Designing a minibinder for the MATH domain of mouse TD and POZ domain-containing protein 4

How does a small helical protein grip a surface where oily, polar and charged groups lie side by side? Covering the oily groups helps, but stripping water from their neighbors is costly unless they find new partners. That is the problem posed by our target, the MATH domain of mouse TD and POZ domain-containing protein 4. Every complex here is a computed model, and every outcome is a prediction rather than a measurement.

Here is the target: KLCYRWTISNFSFFVEETEEYITSLVFSLEDNDKMTWCLRVYPTGVDEKNKDYVSLYLILLSCEKGSVWAKFEVCILNAKGEKCNTERIPSFSRIQPHQPFGFEKFITRDSFLSPAQVLTPDDKFTLLCKV

And here is the starting binder, 75 residues long: NSLSAEELKEERKKVEKELDELFEKGKGSREEFKKLIKKWLKITRKLIENREFSEYYVAVYNQKIQKMLDIIKKQ

A model of the two together, with the target as the first chain:
Amino acid sequence: KLCYRWTISNFSFFVEETEEYITSLVFSLEDNDKMTWCLRVYPTGVDEKNKDYVSLYLILLSCEKGSVWAKFEVCILNAKGEKCNTERIPSFSRIQPHQPFGFEKFITRDSFLSPAQVLTPDDKFTLLCKV
Amino acid sequence: NSLSAEELKEERKKVEKELDELFEKGKGSREEFKKLIKKWLKITRKLIENREFSEYYVAVYNQKIQKMLDIIKKQ
Repeated sequence: KLCYRWTISNFSFFVEETEEYITSLVFSLEDNDKMTWCLRVYPTGVDEKNKDYVSLYLILLSCEKGSVWAKFEVCILNAKGEKCNTERIPSFSRIQPHQPFGFEKFITRDSFLSPAQVLTPDDKFTLLCKV
Repeated sequence: NSLSAEELKEERKKVEKELDELFEKGKGSREEFKKLIKKWLKITRKLIENREFSEYYVAVYNQKIQKMLDIIKKQ
């Protein structure tokens, strides 16, 4: 019920090292600024075992009741605005603040950088997520 | 090789000041910004791993960095 679009500009600054990550702006439902989230992306993997992947996580930053039950779906938008590489956690899960929740193997770096789909047009990378 | 959490917090502030000053000049190169931004990312990652720094702050400051880069890209 919460949708968030995140465009990472100047992506090439962030491609080079495993364990480096980028954090989105904080987002929430308009009526619920007491429950806040961000996205965290690791362009070259969350760790050495995942260096061939982009890792992507949803982070709960604050909530009133210690945890939140949520679903998570995320996709990349290509240069044409089409949804690509949709990944889902389709069942409600209990998410604790600051516990990364998502996909250590979201997309391979080969697919991500492939010219066939053009996922980083103009050095930008766009994610669309639903919580 | 390891700076203390306090030393890392001071270094983070110094890098942020250097980024702000470089941006205010209006003549910084992309390579100069890249160097400072990568340093900032390494420091904040280390602080977060040690639970010495707020992910909330990192999220807000990273947006500022993205805006700086967007402006520089058009120069």

Each step edits the best binder so far, which we call the baseline, and is judged against it.

1. We begin with Glu49Asp, which ranks slightly higher and becomes the baseline. The starting binder cannot be placed reliably on the target, whereas this one can, with Asp49 on its second helix just grazing target Tyr21. The edit keeps the charge and shortens the side chain, but so faint a contact does not explain the gain.

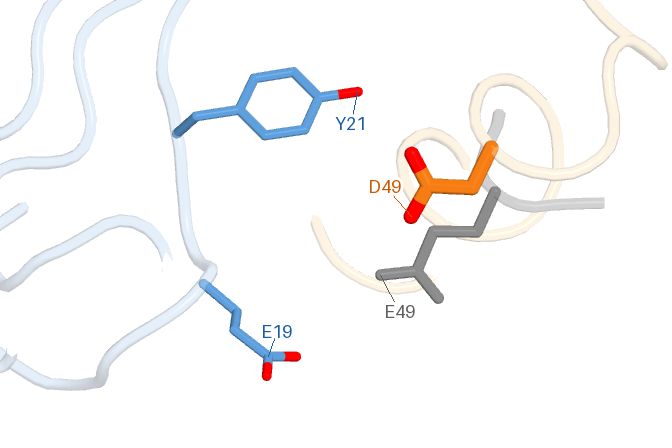
Glu49Asp beside target Glu19 and Tyr21, with the old side chain in gray, the new in orange and target residues in blue. The close-ups each come from a single predicted structure, whose polar contacts are dashed; only those that persist from model to model count as bonds in the text.

2. Arg45Ser/Ala59Gln ranks about the same, so the baseline stands. In the baseline, binder Arg45 lies against target Glu19 and Tyr21, engaging both the charge and the backbone of Glu19, while Ala59 on the third helix touches target Leu25. Serine cannot replace that salt bridge, but the edited binder's placement is too uncertain to read new contacts.

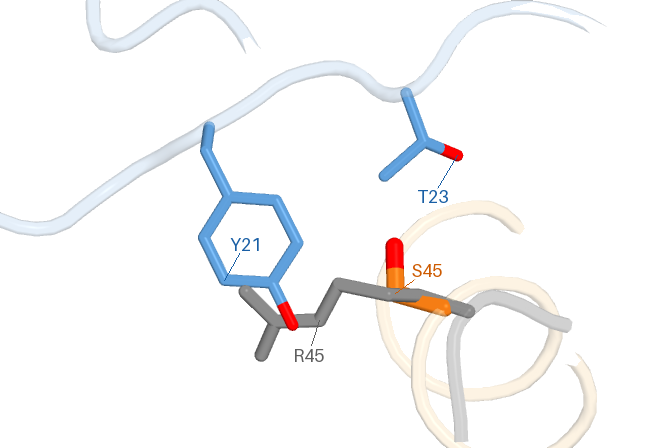
Arg45Ser near target Tyr21 and Thr23, with the old binder superimposed on the new pose.

3. Arg30Ile/Gln66His also leaves the ranking essentially unchanged and is set aside. Isoleucine rests on target Phe13, as the arginine does. Histidine keeps the glutamine's contact with target Ser9, adds a hydrogen bond to its backbone and reaches Phe14. Elsewhere, hydrogen bonds to target Thr36 and Asn10 disappear, so gains and losses may cancel.

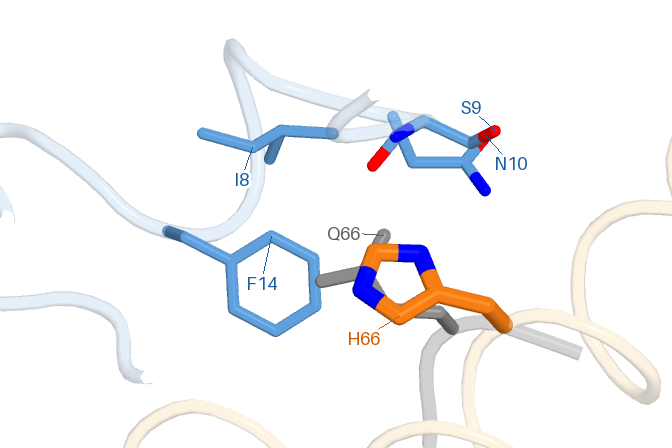
Gln66His among target Ile8, Ser9, Asn10 and Phe14.

4. The calculation neither favors nor disfavors Leu36Tyr/Gln66Lys, and we keep the baseline. Binder position 36 has no lasting contact with either side chain, and Lys66 gives up the contact with target Ser9. The binder shifts, exchanging some contacts for others with no net predicted benefit.

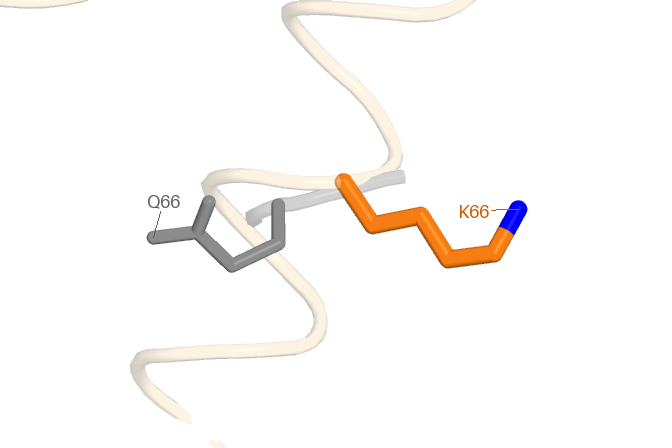
Gln66Lys, with the old binder superimposed on the new pose and no target residue near enough to draw.

5. Arg30Glu/Leu69Trp is predicted to bind about as well as the baseline and is not kept. Glu30 lets go of target Phe13, while Trp69 covers the same target residues as leucine, Asn10 and Phe13. The larger ring finds no new partner.

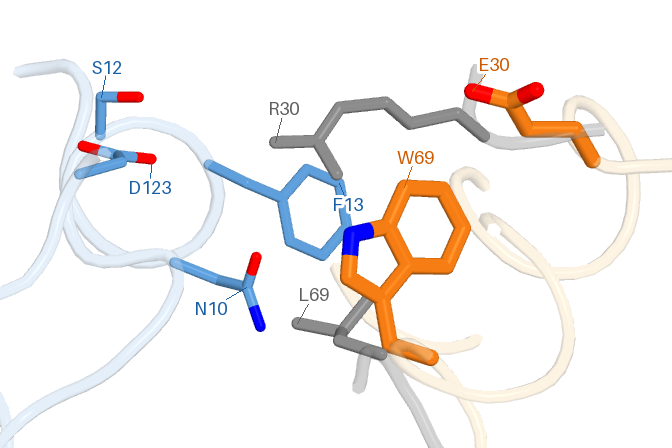
Leu69Trp and Arg30Glu with target Asn10, Ser12, Phe13 and Asp123.

6. With Arg30Met/Gln66Met, the ranking again holds level, and the baseline stays. The original side chains touch target Phe13 and Ser9, respectively. With the two flexible methionines, the model settles on no trustworthy arrangement, so contacts cannot explain this result.

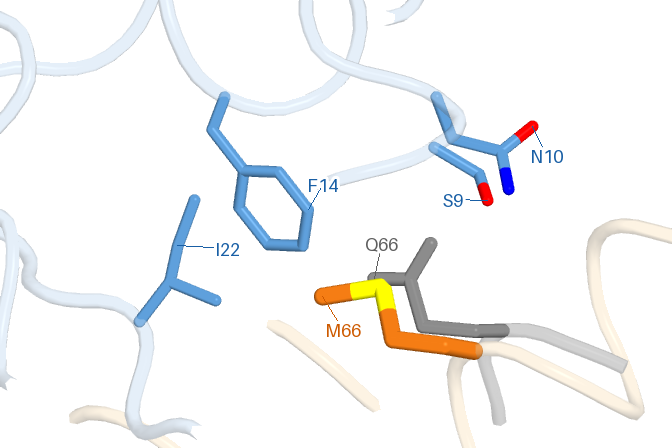
Gln66Met with target Ser9, Asn10, Phe14 and Ile22.

7. Lys38Arg ranks about level with the baseline and is not adopted. On the binder's second helix, lysine forms a salt bridge with target Glu16, and arginine's broader charged group reaches Glu17 and Glu20 as well. Notice that extra salt bridges need not improve a prediction, perhaps because exposed charges are already well served by water.

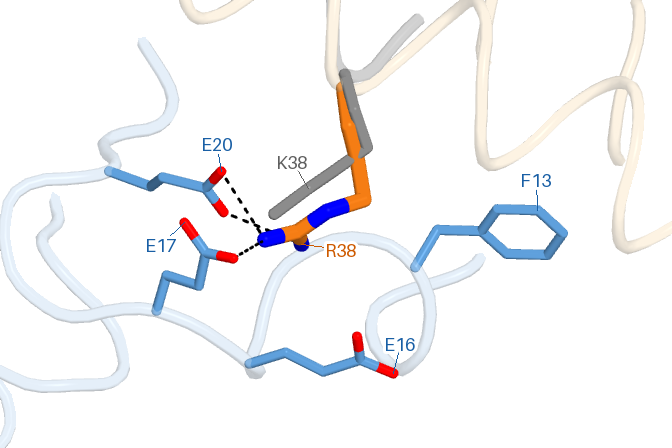
Lys38Arg beside target Phe13, Glu16, Glu17 and Glu20.

8. Tyr61Phe makes no appreciable difference to the rank, so the baseline is unchanged. The edit removes a hydroxyl from the binder's third helix. Neither ring holds a steady contact with the target in this pose, which plausibly explains the indifference.

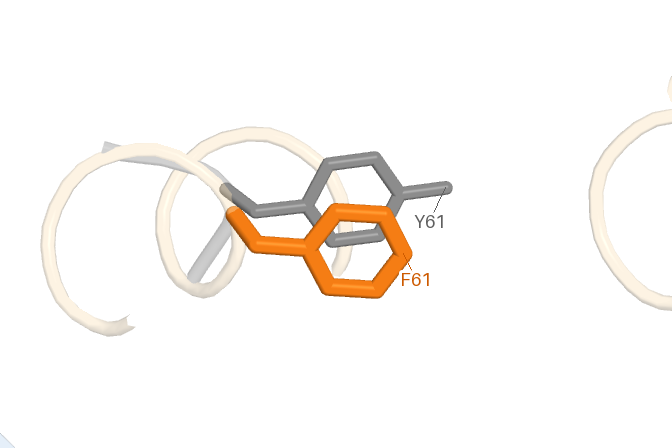
Tyr61Phe, with no target residue close enough to show.

9. Lys38Arg/Arg51Pro ranks far higher, and both edits enter the baseline. Where lysine pairs only with target Glu16, Arg38 pairs with Glu16 and Glu17, lies against Phe13 and hydrogen-bonds to its backbone. In the binder's loop, Pro51 takes over the arginine's contact with target His98. The pose shifts, moving binder Leu41 from target Phe14 to Phe13 and giving binder Arg45 a salt bridge to Glu17. Since Lys38Arg alone is neutral, we infer that replacing Arg51 matters, either by itself or by letting Arg38 settle more productively.

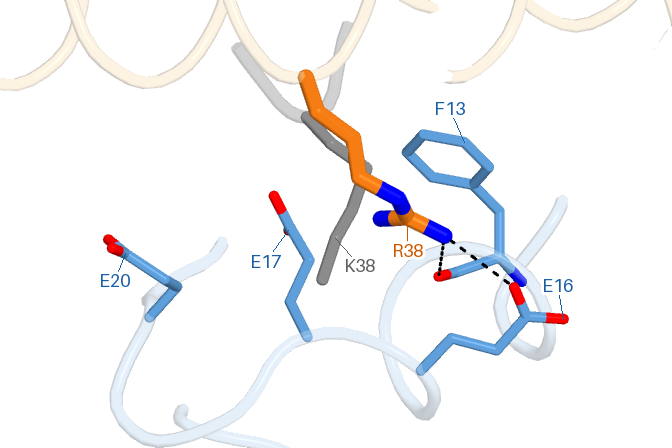
Lys38Arg with target Phe13, Glu16, Glu17 and Glu20.

10. Arg45Trp/Pro51Thr is disfavored by the calculation and dropped. Tryptophan preserves the packing on target Glu20 and Tyr21 and the hydrogen bonds with Tyr21, but loses arginine's salt bridges to Glu17 and Glu20. Thr51 still touches target His98 and adds a hydrogen bond through its own backbone. The lost charge is a reasonable suspect, though the edits are not separated.

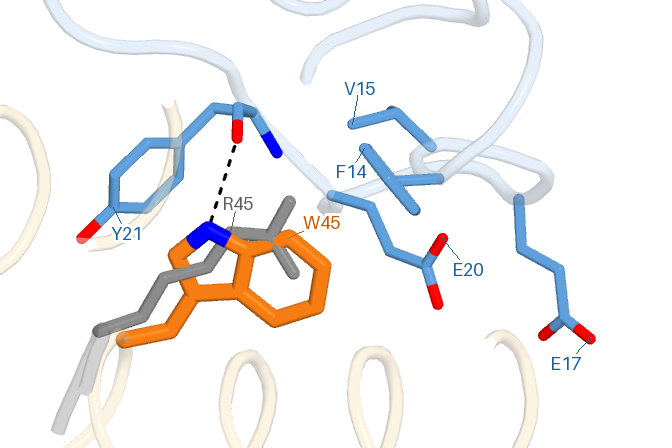
Arg45Trp among target Phe14, Val15, Glu17, Glu20 and Tyr21.

11. Glu55Tyr is predicted to bind worse, so glutamate stays. From the binder's third helix, Glu55 rests against target Val26, Thr36 and Leu61 and hydrogen-bonds to Thr36 and Ser62. Tyrosine retains only the packing on Val26 and Thr36. This single edit suggests that the target's hydroxyl-bearing patch suits a carboxylate better than a bulky ring.

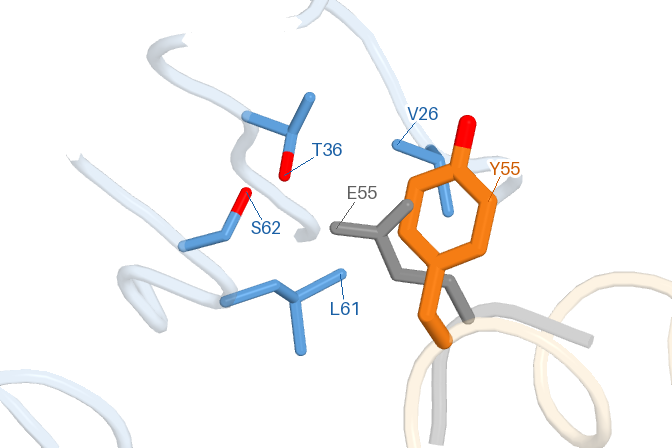
Glu55Tyr against target Val26, Thr36, Leu61 and Ser62.

12. Lys34Leu/Glu55Tyr/Asn62Met ranks far lower and is discarded. No reliable pose remains. In the baseline, binder Lys34 touches target Phe13 and pairs with Glu16, while binder Asn62 touches target Leu25 and hydrogen-bonds to the Ser24 backbone. Leucine and methionine cannot supply those polar links, which may compound the cost of Tyr55.

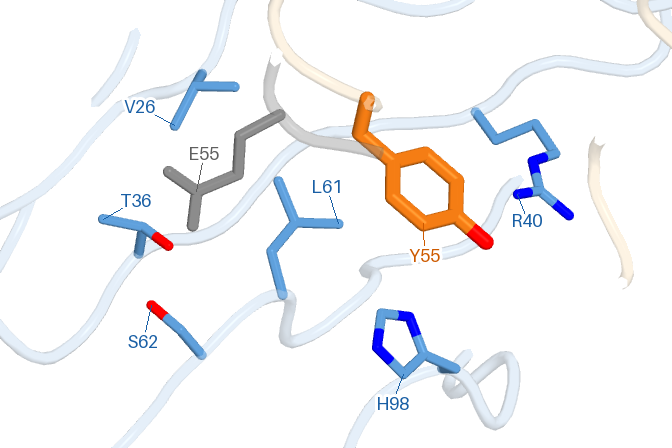
Glu55Tyr with target Val26, Thr36, Arg40, Leu61, Ser62 and His98.

13. The calculation strongly disfavors Arg38Ile/Tyr61Met, and the baseline holds. Isoleucine cannot reproduce arginine's bonds to target Glu16, Glu17 and the Phe13 backbone. Methionine replaces a ring that, in the current pose, sits on target Ile22 and Thr23. Either loss could matter, and the new complex is too uncertain to inspect.

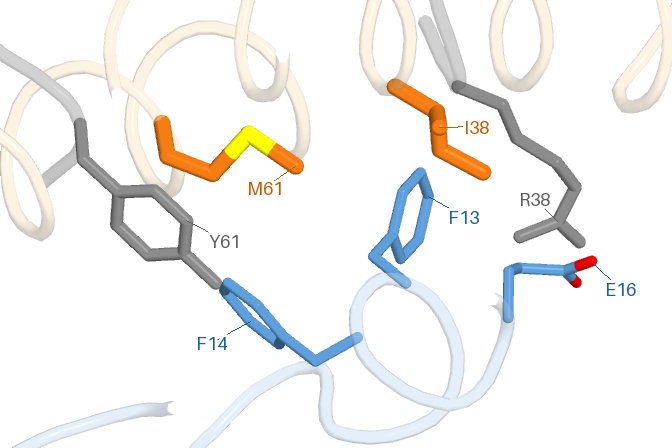
Arg38Ile and Tyr61Met with target Phe13, Phe14 and Glu16, the old binder overlaid on the new pose.

14. Lys34Leu/Ile37Phe/Ile65Leu ranks lower and is left behind. Leu34 still touches target Phe13 but has no charge for Glu16. Binder position 37 moves from target Phe13 to Phe14, position 65 stays on Phe14, and binder Arg38 loses its packing on Phe13 and its salt bridge to Glu17. Together, the edits seem to unsettle the second helix's fit.

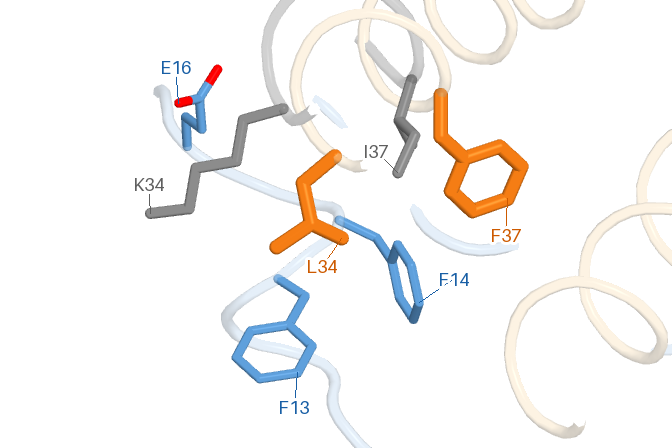
Lys34Leu and Ile37Phe beside target Phe13, Phe14 and Glu16.

15. Arg38Met/Leu41Val is predicted to bind far worse, and we keep neither edit. Both original residues press on target Phe13, and Arg38 also pairs with Glu16 and Glu17. The edited binder has no dependable placement. As in step 13, a large drop accompanies the loss of Arg38, which points to that residue without isolating it.

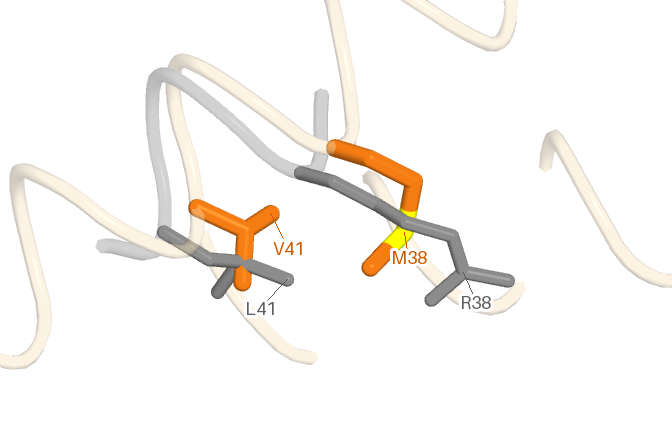
Arg38Met and Leu41Val, with the old binder overlaid on the new pose and no target residue within drawing range.

16. Phe53Asn/Val58Ile/Tyr61Phe ranks slightly higher, and all three edits are carried forward. Binder Val58 touches target Leu25 and Val26; isoleucine, one carbon larger, also reaches target Thr23, Cys38 and Leu61. Binder Phe61 keeps tyrosine's place on target Ile22 and Thr23, and loop position 53 makes no sustained contact before or after. Fuller packing at position 58 is a plausible explanation, but the credit belongs to the set.

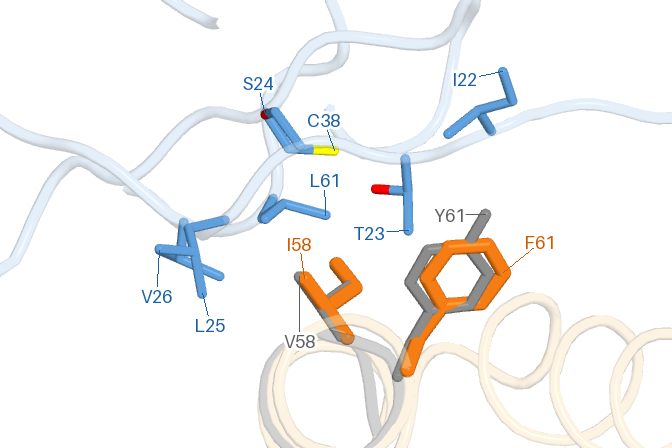
Val58Ile and Tyr61Phe against target Ile22 through Val26, Cys38 and Leu61.

17. Pro51Asn ranks about the same, so proline remains. Asparagine keeps the contact with target His98 and adds a hydrogen bond to it, while binder Arg38 loses its salt bridge to target Glu17. This tolerance suggests that the gain in step 9 owes more to removing Arg51 than to proline's rigidity.

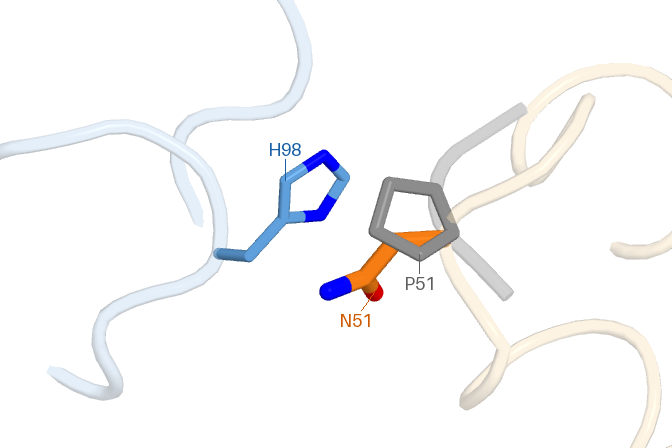
Pro51Asn beside target His98.

The best design overall comes from step 16. It carries Lys38Arg/Glu49Asp/Arg51Pro/Phe53Asn/Val58Ile/Tyr61Phe, ranks far higher than the start and has a confidently predicted interface.

Here is its sequence: NSLSAEELKEERKKVEKELDELFEKGKGSREEFKKLIRKWLKITRKLIDNPENSEYYIAVFNQKIQKMLDIIKKQ

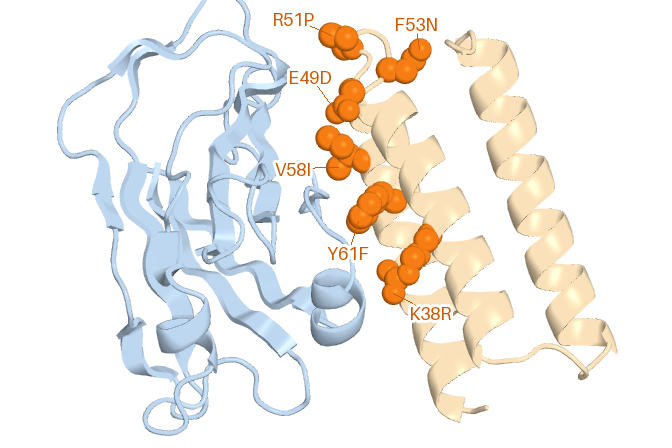
The whole final complex, with the target in pale blue, the binder in pale orange and side chains that differ from the start as orange spheres.

So what does this target want? Along the binder's second helix, the predictions favor positive charge beside aliphatic packing. Lys34, Arg38 and Arg45 meet the target's acidic cluster of Glu16, Glu17 and Glu20, while binder Ile37 and Leu41 cover target Phe13. Further along, binder Asp49 hydrogen-bonds to target Tyr21 and pairs with target Arg40. At loop position 51, proline and asparagine serve about equally against target His98.

Along the third helix, the favored design mixes polar and oily side chains. Binder Glu55 hydrogen-bonds to target Thr36 and Ser62, and binder Asn62 to the target backbone at Thr23 and Ser24. Binder Ile58 and Phe61 cover the target's strands, binder Ile65 and Leu69 cover target Phe14, and binder Gln66, Asp70 and Lys73 offer hydrogen bonds to target Asn10.

The predictions disfavor tyrosine at binder position 55, along with combinations that trade the charged or polar residues at 34, 38, 45 or 62 for hydrophobic ones. The changes tried at 30, 66 and 69 bring no predicted gain. What the calculation favors is close packing that leaves the binder's salt bridges and hydrogen bonds in place.